Interviewer: The target is a bacterial transposase IS200-like domain-containing protein: MSNIPQRWHEENQWYFVTVVTFGRDPWLREEKNANLLMQCFREERKIHPFRVGALTILPDHWHCILRPLSGHLGKVIGSVKKRMWHQRREHEPKLGEI

The starting nanobody, numbered sequentially along its chain, is: QVKLEESGGGSVQAGGSLRLSCAASGHIGRIIESGWFRQVPGKEREGVARIDSGSGSTWYADSVRDRFTISQDNAKNTVYLQMNSLKLEDTAIYYCTLFLRESESEFIIFDVWGQGTQVTVSS

The two are predicted to dock like this:
Amino acid sequence: MSNIPQRWHEENQWYFVTVVTFGRDPWLREEKNANLLMQCFREERKIHPFRVGALTILPDHWHCILRPLSGHLGKVIGSVKKRMWHQRREHEPKLGEI
Amino acid sequence: QVKLEESGGGSVQAGGSLRLSCAASGHIGRIIESGWFRQVPGKEREGVARIDSGSGSTWYADSVRDRFTISQDNAKNTVYLQMNSLKLEDTAIYYCTLFLRESESEFIIFDVWGQGTQVTVSS
């Protein structure tokens, strides 16, 4: 069927990613904050298409199993984290540091 | 566990219209967002339209704004894409996607994608 070396399939592979909140602050315990993170994934998908096998949001960290459909995994995760930082500052303006 | 059935694709002359449908079945949980992506052979997949299930807020790519309309029927777990004034550059494989929350007891999100449906616009 296909003679493509396994390396060429890696950009369509599933990856497991864990990101911890700054200082393990459990601010994702609040549903509104978890919804902000979910919203960041929704917005990022418009720019960098990827599939979400599971996004699990816990009070002080989150896991994602995702498959990039284009672009680099690091760019997707970096962009989501950047969006989340901006959204958090907008809702918690007294938070001066990341 | 969740299955998407896409329909409504096919061939049409430039200036024509098509309506895509995407019906979800199985253990769906709660639909957060429905959307459409498309892919021109040799190019990256791009977002076309999305609709927030709760608010009904929509988003469209600039290339399709004012020509395409996304809508949903939550009772049927079905999302639609009305494509009017079709152009040659709209030729692509169109993919339906859903962004789902598995349950209300834990915050677990995943998406489901259709297999794709071909839309071909000819002059």
């Amino acid at each position: 069927m296909s003679n493509i070396p396994q390396r060429w399939h890696e950009e369509n592979q599933w990856y497991f990613v864990t990101v911890v909140t700054f200082g393990r602050d459990p601010w994702l315990r609040e549903e509104k904050n978890a919804n902000l993170l979910m919203q960041c994934f929704r917005e990022e998908r418009k720019i960098h298409p990827f599939r979400v096998g599971a996004l699990t949001i816990l009070p002080d960290h989150w896991h994602c199993i995702l498959r990039p459909l284009s672009g680099h995994l690091g760019k997707v995760i970096g962009s989501v984290k950047k969006r989340m930082w901006h959204q958090r500052r907008e809702h918690e303006p007294k938070l001066g540091e990341i | 566990q969740v299955k998407l059935e896409e329909s409504g694709g096919g061939s049409v002359q430039a200036g024509g219209s098509l309506r895509l449908s995407c019906a979800a079945s199985g253990h769906i949980g709660r639909i957060i967002e429905s959307g459409w992506f498309r892919q021109v052979p040799g190019k990256e997949r791009e977002g076309v339209a999305r609709i927030d299930s709760g608010s009904g807020s929509t988003w469209y790519a600039d290339s399709v704004r004012d020509r395409f309309t996304i809508s949903q029927d939550n009772a049927k777990n079905t999302v639609y894409l009305q494509m009017n004034s079709l152009k040659l550059e709209d030729t692509a494989i169109y993919y339906c996607t859903l962004f789902l929350r598995e349950s209300e007891s834990e915050f677990i999100i995943f998406d489901v994608w259709g297999q794709g449906t071909q839309v071909t616009v000819s002059s």

Designer: Every structure and effect here comes from computational prediction, and none has been confirmed by experiment.

Interviewer: Does mutating the binder's isoleucine 32 and phenylalanine 107 to leucine leave binding unchanged?

Designer: No, predicted binding goes down. In CDR3, Phe107 lies against target Glu31, Ala34, Asn35, Met38 and Ile57, while the smaller leucine keeps only the packing and backbone hydrogen bond with Ile57. In CDR1, Leu32 merely grazes target Met38 and Arg42, where isoleucine sits snugly. Looser packing at either site could explain the drop, and the starting design remains the running best.

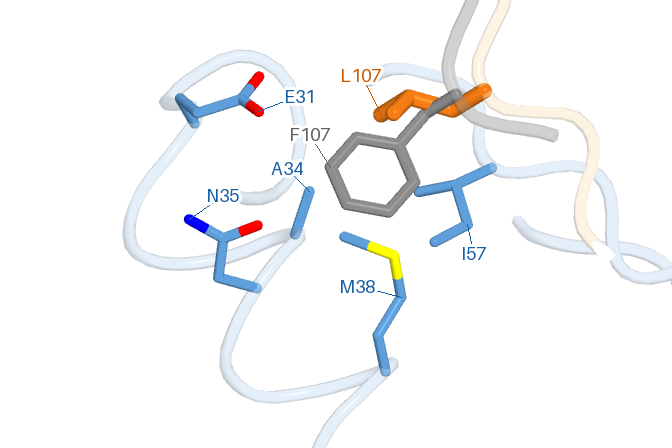
Phenylalanine 107 to leucine, with the old side chain gray, the new one orange, and target Glu31, Ala34, Asn35, Met38 and Ile57 blue. Each close-up shows one of several predicted models, with close polar atoms joined by dashes; some don't hold up in repeat predictions, and the text doesn't count them.

Interviewer: Is the variant with isoleucine 109 to leucine and phenylalanine 110 to valine a stronger binder than the running best?

Designer: No, it is predicted to be about equivalent, and is not kept. Leu109 preserves this CDR3 position's packing against target Met38 and Leu55 and its backbone hydrogen bond to Leu55. Either side chain at 110 only brushes target Val52, Gly53 and Ala54, which may be why shrinking it is tolerated.

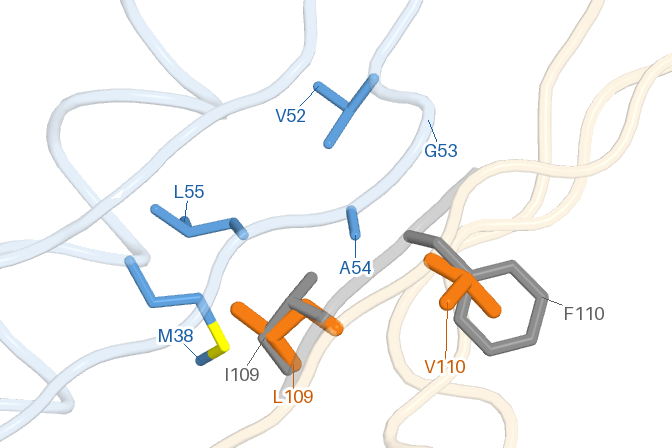
Isoleucine 109 to leucine and phenylalanine 110 to valine, with target Met38 and Val52 through Leu55.

Interviewer: Does the binder lose affinity with phenylalanine 107 to methionine and phenylalanine 110 to tryptophan?

Designer: Yes, modelled affinity is lost. Met107 still reaches target Ala34 and Ile57 but gives up Glu31, Asn35 and Met38, and Trp110 stays at the margin despite its bulk. A flexible chain probably covers the target helix less well than a ring, although the mutations are not separated.

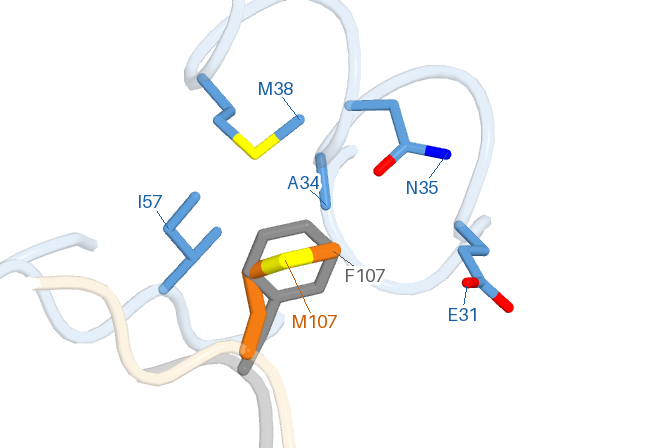
Phenylalanine 107 to methionine, with target Glu31, Ala34, Asn35, Met38 and Ile57.

Interviewer: Do tryptophan 59 to tyrosine and isoleucine 108 to asparagine weaken or strengthen the association?

Designer: They weaken it in the prediction. Trp59 in CDR2 rests against target Lys46, whereas the smaller tyrosine finds no lasting contact. In CDR3, Asn108 trades packing against target Thr56 for a hydrogen bond to it. That bond apparently cannot make up for the lost nonpolar contact.

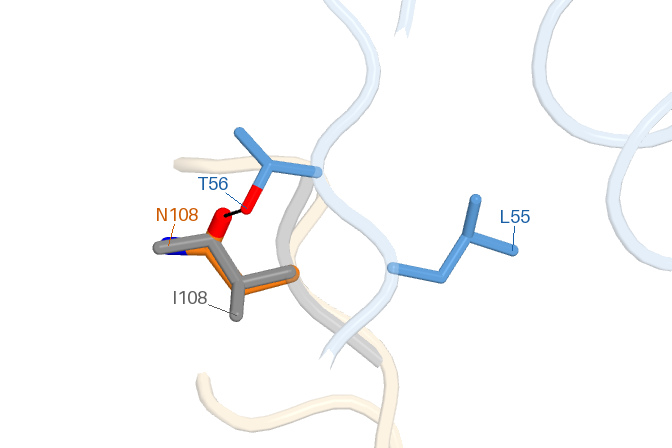
Isoleucine 108 to asparagine, with target Leu55 and Thr56.

Interviewer: Is binding unchanged by isoleucine 32 to methionine and aspartate 111 to asparagine?

Designer: No, predicted binding falls sharply, and the binder cannot be placed reliably. In the running best, Ile32 meets target Met38 and Arg42, while Asp111 in CDR3 forms a salt bridge with target Arg45 and hydrogen bonds to the backbone of target Val52. Asparagine removes the charge, a plausible cause, but the methionine may contribute.

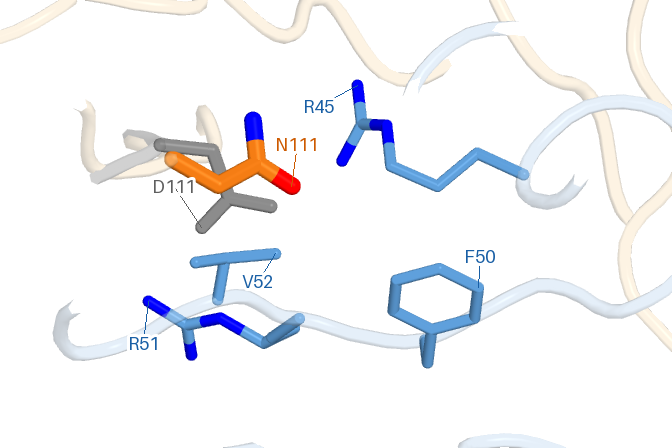
Aspartate 111 to asparagine, overlaid on the earlier pose, with target Arg45, Phe50, Arg51 and Val52.

Interviewer: Do isoleucine 32 to valine and phenylalanine 107 to tyrosine make a stronger binder?

Designer: No, it is predicted to be far weaker, with no trustworthy arrangement of the complex. Valine shortens the side chain facing target Met38 and Arg42, and tyrosine adds a hydroxyl to the ring beside target Glu31 and Ala34. This round cannot tell us which matters more.

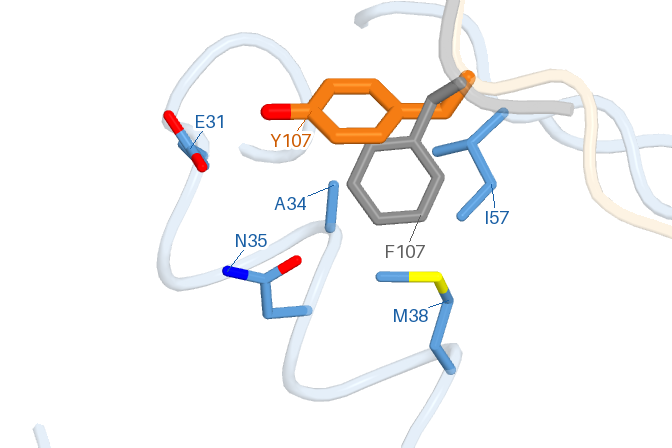
Phenylalanine 107 to tyrosine, with target Glu31, Ala34, Asn35, Met38 and Ile57.

Interviewer: Is affinity lost with the binder's arginine 50 to serine and threonine 97 to isoleucine?

Designer: Yes, the computed loss is large, and the new contacts are uncertain. Arg50 in CDR2 lies along target Lys46, and Thr97 in CDR3 hydrogen bonds to target Arg45. Serine is probably too short for the first job, and isoleucine lacks the hydroxyl for the second.

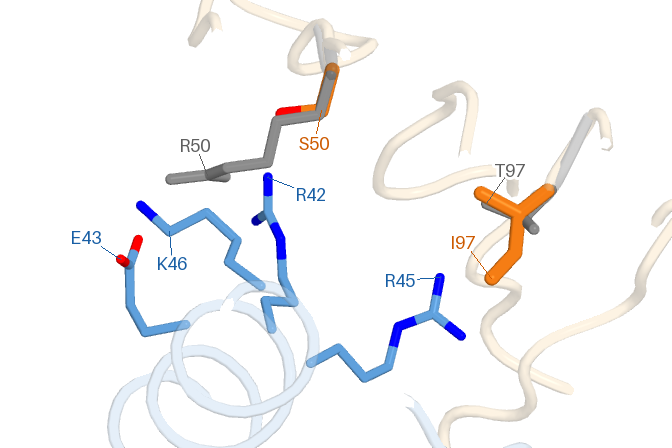
Arginine 50 to serine and threonine 97 to isoleucine, overlaid on the earlier pose, with target Arg42, Glu43, Arg45 and Lys46.

Interviewer: Do glutamate 33 to methionine and threonine 97 to glutamine loosen or tighten the association?

Designer: They are predicted to loosen it greatly, leaving no dependable pose. Glu33 in CDR1 forms a salt bridge with target Arg42, which neutral methionine cannot do. Glutamine can still hydrogen bond, but may be too long to meet target Arg45 as threonine does.

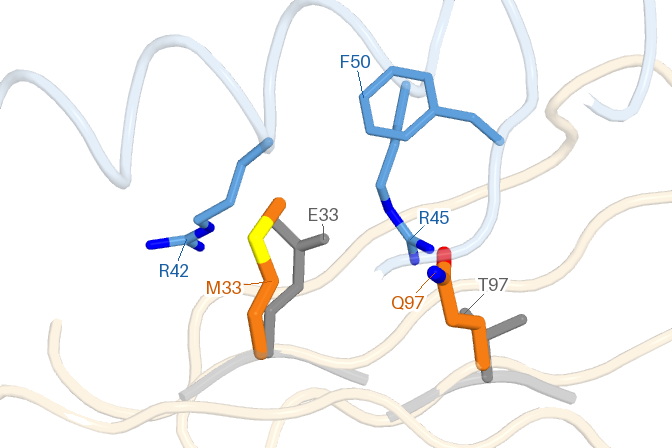
Glutamate 33 to methionine and threonine 97 to glutamine, overlaid on the earlier pose, with target Arg42, Arg45 and Phe50.

Interviewer: Does binding stay the same with arginine 101 to isoleucine and phenylalanine 107 to leucine?

Designer: No, modelled binding drops steeply, and the binder's position is unresolved. Isoleucine cannot replace the salt bridge from Arg101 in CDR3 to target Glu31, and leucine removes the ring that covers the same helix. Together they may release that end of the interface.

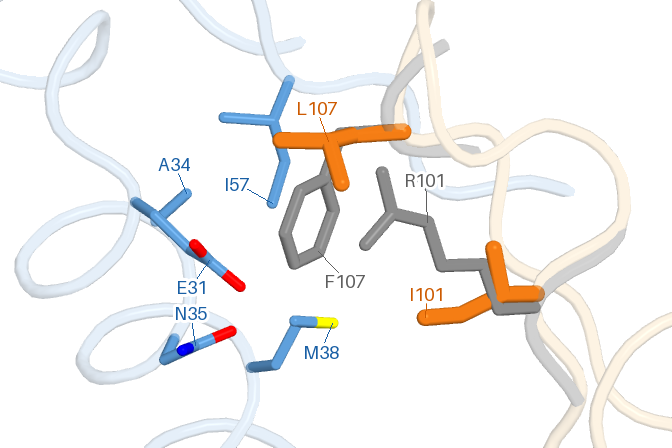
Arginine 101 to isoleucine and phenylalanine 107 to leucine, with target Glu31, Ala34, Asn35, Met38 and Ile57.

Interviewer: Is the variant with aspartate 52 to serine and aspartate 111 to tryptophan stronger than the running best?

Designer: No, it is expected to be much weaker, and no convincing complex emerges. Asp52 in CDR2 pairs with target Arg42, and Asp111 with target Arg45. Both charges disappear, and tryptophan may also crowd the backbone pairing with target Val52.

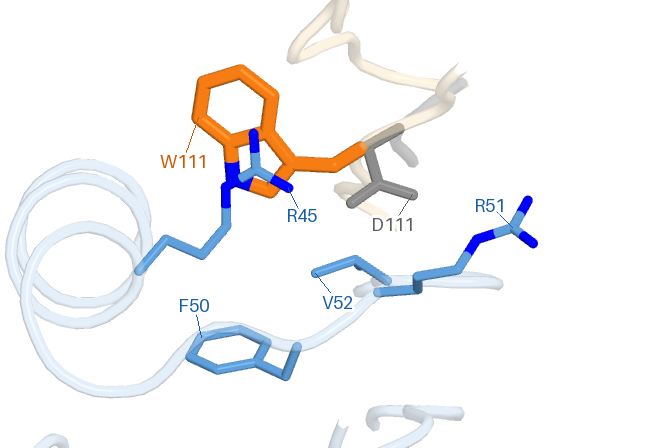
Aspartate 111 to tryptophan, overlaid on the earlier pose, with target Arg45, Phe50, Arg51 and Val52.

Interviewer: Does aspartate 52 to serine with arginine 101 to glycine cost affinity?

Designer: Yes, a great deal of predicted affinity, and the pose is too uncertain to read. The new residues cannot form the old salt bridges to target Arg42 and Glu31, and glycine may make CDR3 floppier. Either mutation could be responsible.

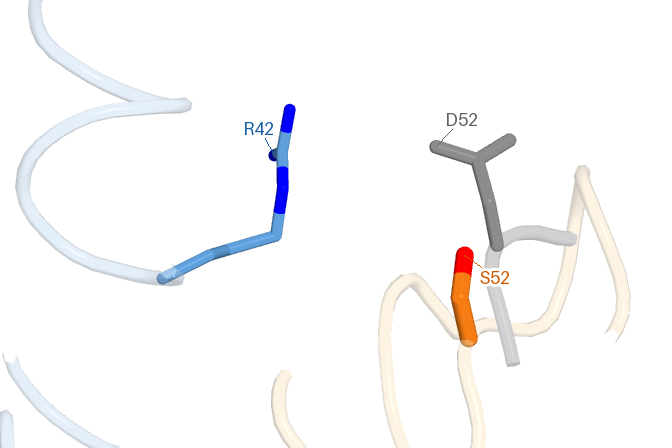
Aspartate 52 to serine, with target Arg42.

Interviewer: Do isoleucine 32 to asparagine and aspartate 52 to glutamate weaken or strengthen the association?

Designer: They weaken it severely in the model, with no settled placement. Asparagine puts a polar amide where isoleucine meets target Met38, probably a poor match. Glutamate keeps the charge that pairs with target Arg42 but carries it on a longer arm.

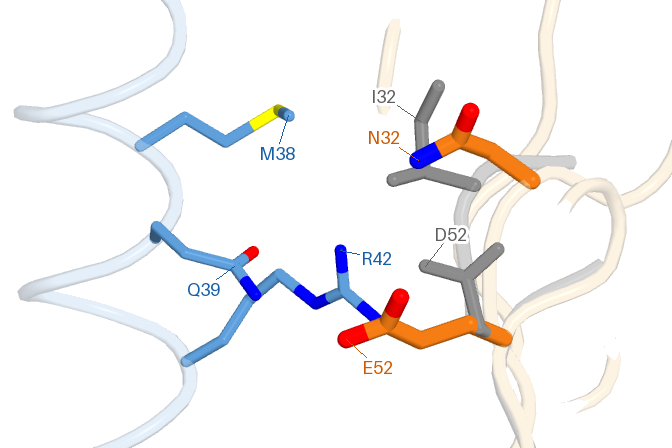
Isoleucine 32 to asparagine and aspartate 52 to glutamate, overlaid on the earlier pose, with target Met38, Gln39 and Arg42.

Interviewer: Do phenylalanine 107 to tyrosine and isoleucine 109 to phenylalanine leave binding unchanged?

Designer: No, predicted binding goes up, and this becomes the running best. Phe109 keeps isoleucine's contacts with target Met38 and Leu55, perhaps filling that space better. Tyr107 holds target Glu31, Ala34 and Ile57 but leaves Asn35 and Met38, and both positions keep their backbone hydrogen bonds. The salt bridge from binder Arg101 to target Glu31 disappears, so it seems dispensable here. Tyr107 fares badly alongside Val32, which suggests that the accompanying mutation matters.

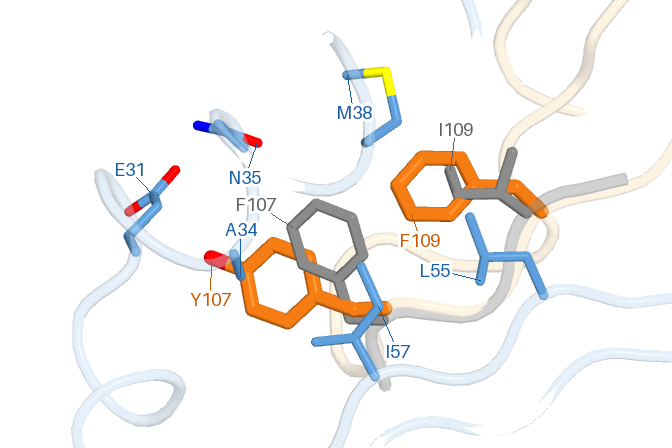
Phenylalanine 107 to tyrosine and isoleucine 109 to phenylalanine, with target Glu31, Ala34, Asn35, Met38, Leu55 and Ile57.

Interviewer: Does adding aspartate 52 to glutamate and serine 105 to leucine give a stronger binder?

Designer: No, it is computed to be weaker. Glu52 keeps the salt bridge to target Arg42 and also packs against it, while position 105 in CDR3 has no stable target contact before or after. The contacts do not explain this loss.

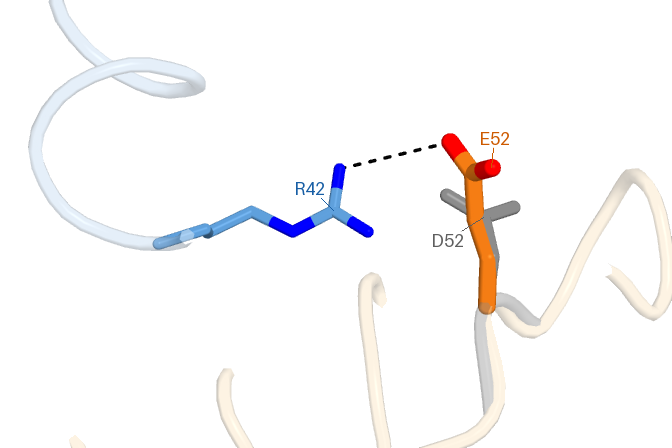
Aspartate 52 to glutamate, with target Arg42.

Interviewer: Does the variant with isoleucine 32 to tryptophan and glutamate 33 to tyrosine lose affinity?

Designer: Yes, predicted affinity falls heavily, and the binder finds no reliable seat. Tyrosine removes the charge facing target Arg42, and the large rings may not fit where CDR1 meets target Met38 and Arg42.

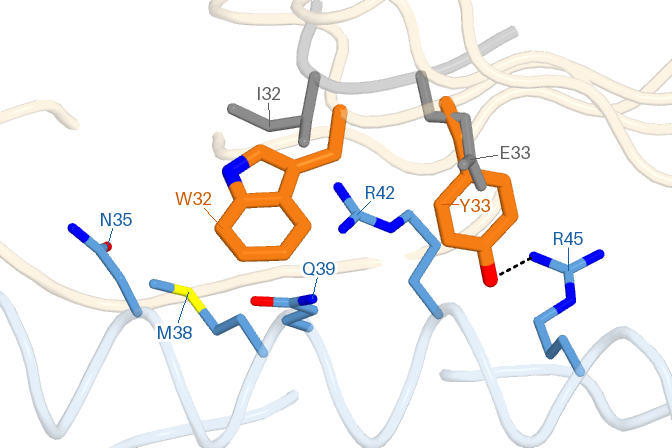
Isoleucine 32 to tryptophan and glutamate 33 to tyrosine, with target Asn35, Met38, Gln39, Arg42 and Arg45.

Interviewer: Do phenylalanine 99 to leucine and phenylalanine 110 to leucine weaken or strengthen the association?

Designer: They greatly weaken the modelled association. Phe99 in CDR3 spans target Met38 and Arg42 on the helix and Val52 on the strand, and leucine no longer reaches Val52. Leu110 settles against target Ala54, while binder Ile108 loses target Thr56. Since position 110 tolerates valine, I suspect the missing ring at 99, though it is not isolated.

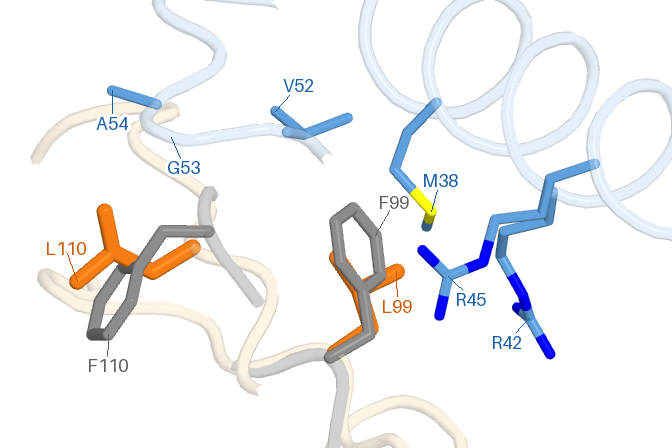
Phenylalanines 99 and 110 to leucine, with target Met38, Arg42, Arg45 and Val52 through Ala54.

Interviewer: Is binding unchanged with glutamate 102 to alanine and glutamate 104 to proline?

Designer: No, predicted binding rises, and both mutations join the running best. Neither CDR3 position has a persistent target contact, old or new, so contacts give no explanation. Proline might steady the loop, but that is conjecture.

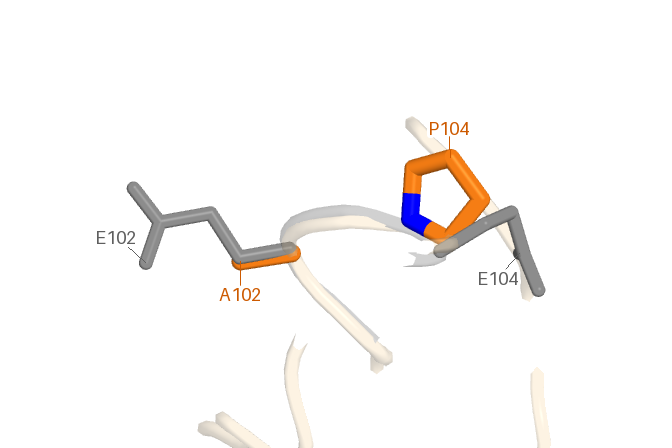
Glutamate 102 to alanine and glutamate 104 to proline, with no target residue near enough to draw.

Interviewer: Is the variant with glutamate 106 to threonine and phenylalanine 110 to tyrosine stronger than the running best?

Designer: No, it is roughly equivalent in the prediction, and neither mutation is kept. Position 106 in CDR3 makes no lasting target contact either way, and Tyr110 skims target Val52, Gly53 and Ala54 as phenylalanine does. There is probably little to gain or lose from these swaps.

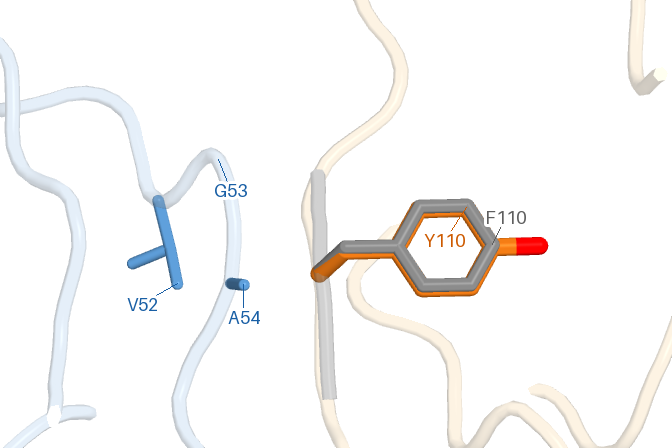
Phenylalanine 110 to tyrosine, with target Val52, Gly53 and Ala54.

Interviewer: Which design is best overall?

Designer: The one carrying glutamate 102 to alanine, glutamate 104 to proline, phenylalanine 107 to tyrosine and isoleucine 109 to phenylalanine. It has a confidently modelled interface and is predicted to bind better than the start: QVKLEESGGGSVQAGGSLRLSCAASGHIGRIIESGWFRQVPGKEREGVARIDSGSGSTWYADSVRDRFTISQDNAKNTVYLQMNSLKLEDTAIYYCTLFLRASPSEYIFFDVWGQGTQVTVSS

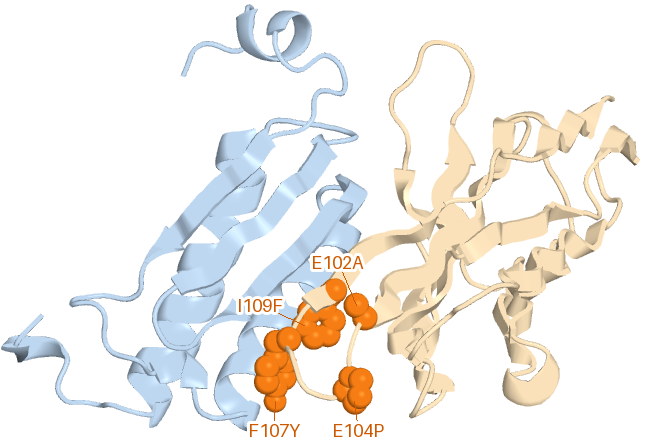
The whole final complex, with the target pale blue, the binder pale orange and the side chains that differ from the start as orange spheres.

Interviewer: What does this target want from a binder?

Designer: The predictions favor acidic side chains facing the arginines of its helix: binder Glu33 and Asp52 for target Arg42, and binder Asp111 for target Arg45. They also favor a CDR3 that lies along the target's strand, with backbone hydrogen bonds from binder positions 107, 109 and 111 to target Ile57, Leu55 and Val52.

For packing, they favor aromatic rings at binder positions 99, 107 and 109, with Ile32 against target Met38, Ile108 against target Thr56, and Arg50 and Trp59 against target Lys46. Binder position 110 looks permissive, and the loop around 102 and 104 is worth varying even without direct contacts.

Because the mutations come in pairs, each single preference is an inference. With that limit, the predictions argue against neutralizing the binder's interface acids, lengthening Asp52, replacing Ile32 or Thr97, or exchanging the rings at 99 and 107 for nonaromatic side chains.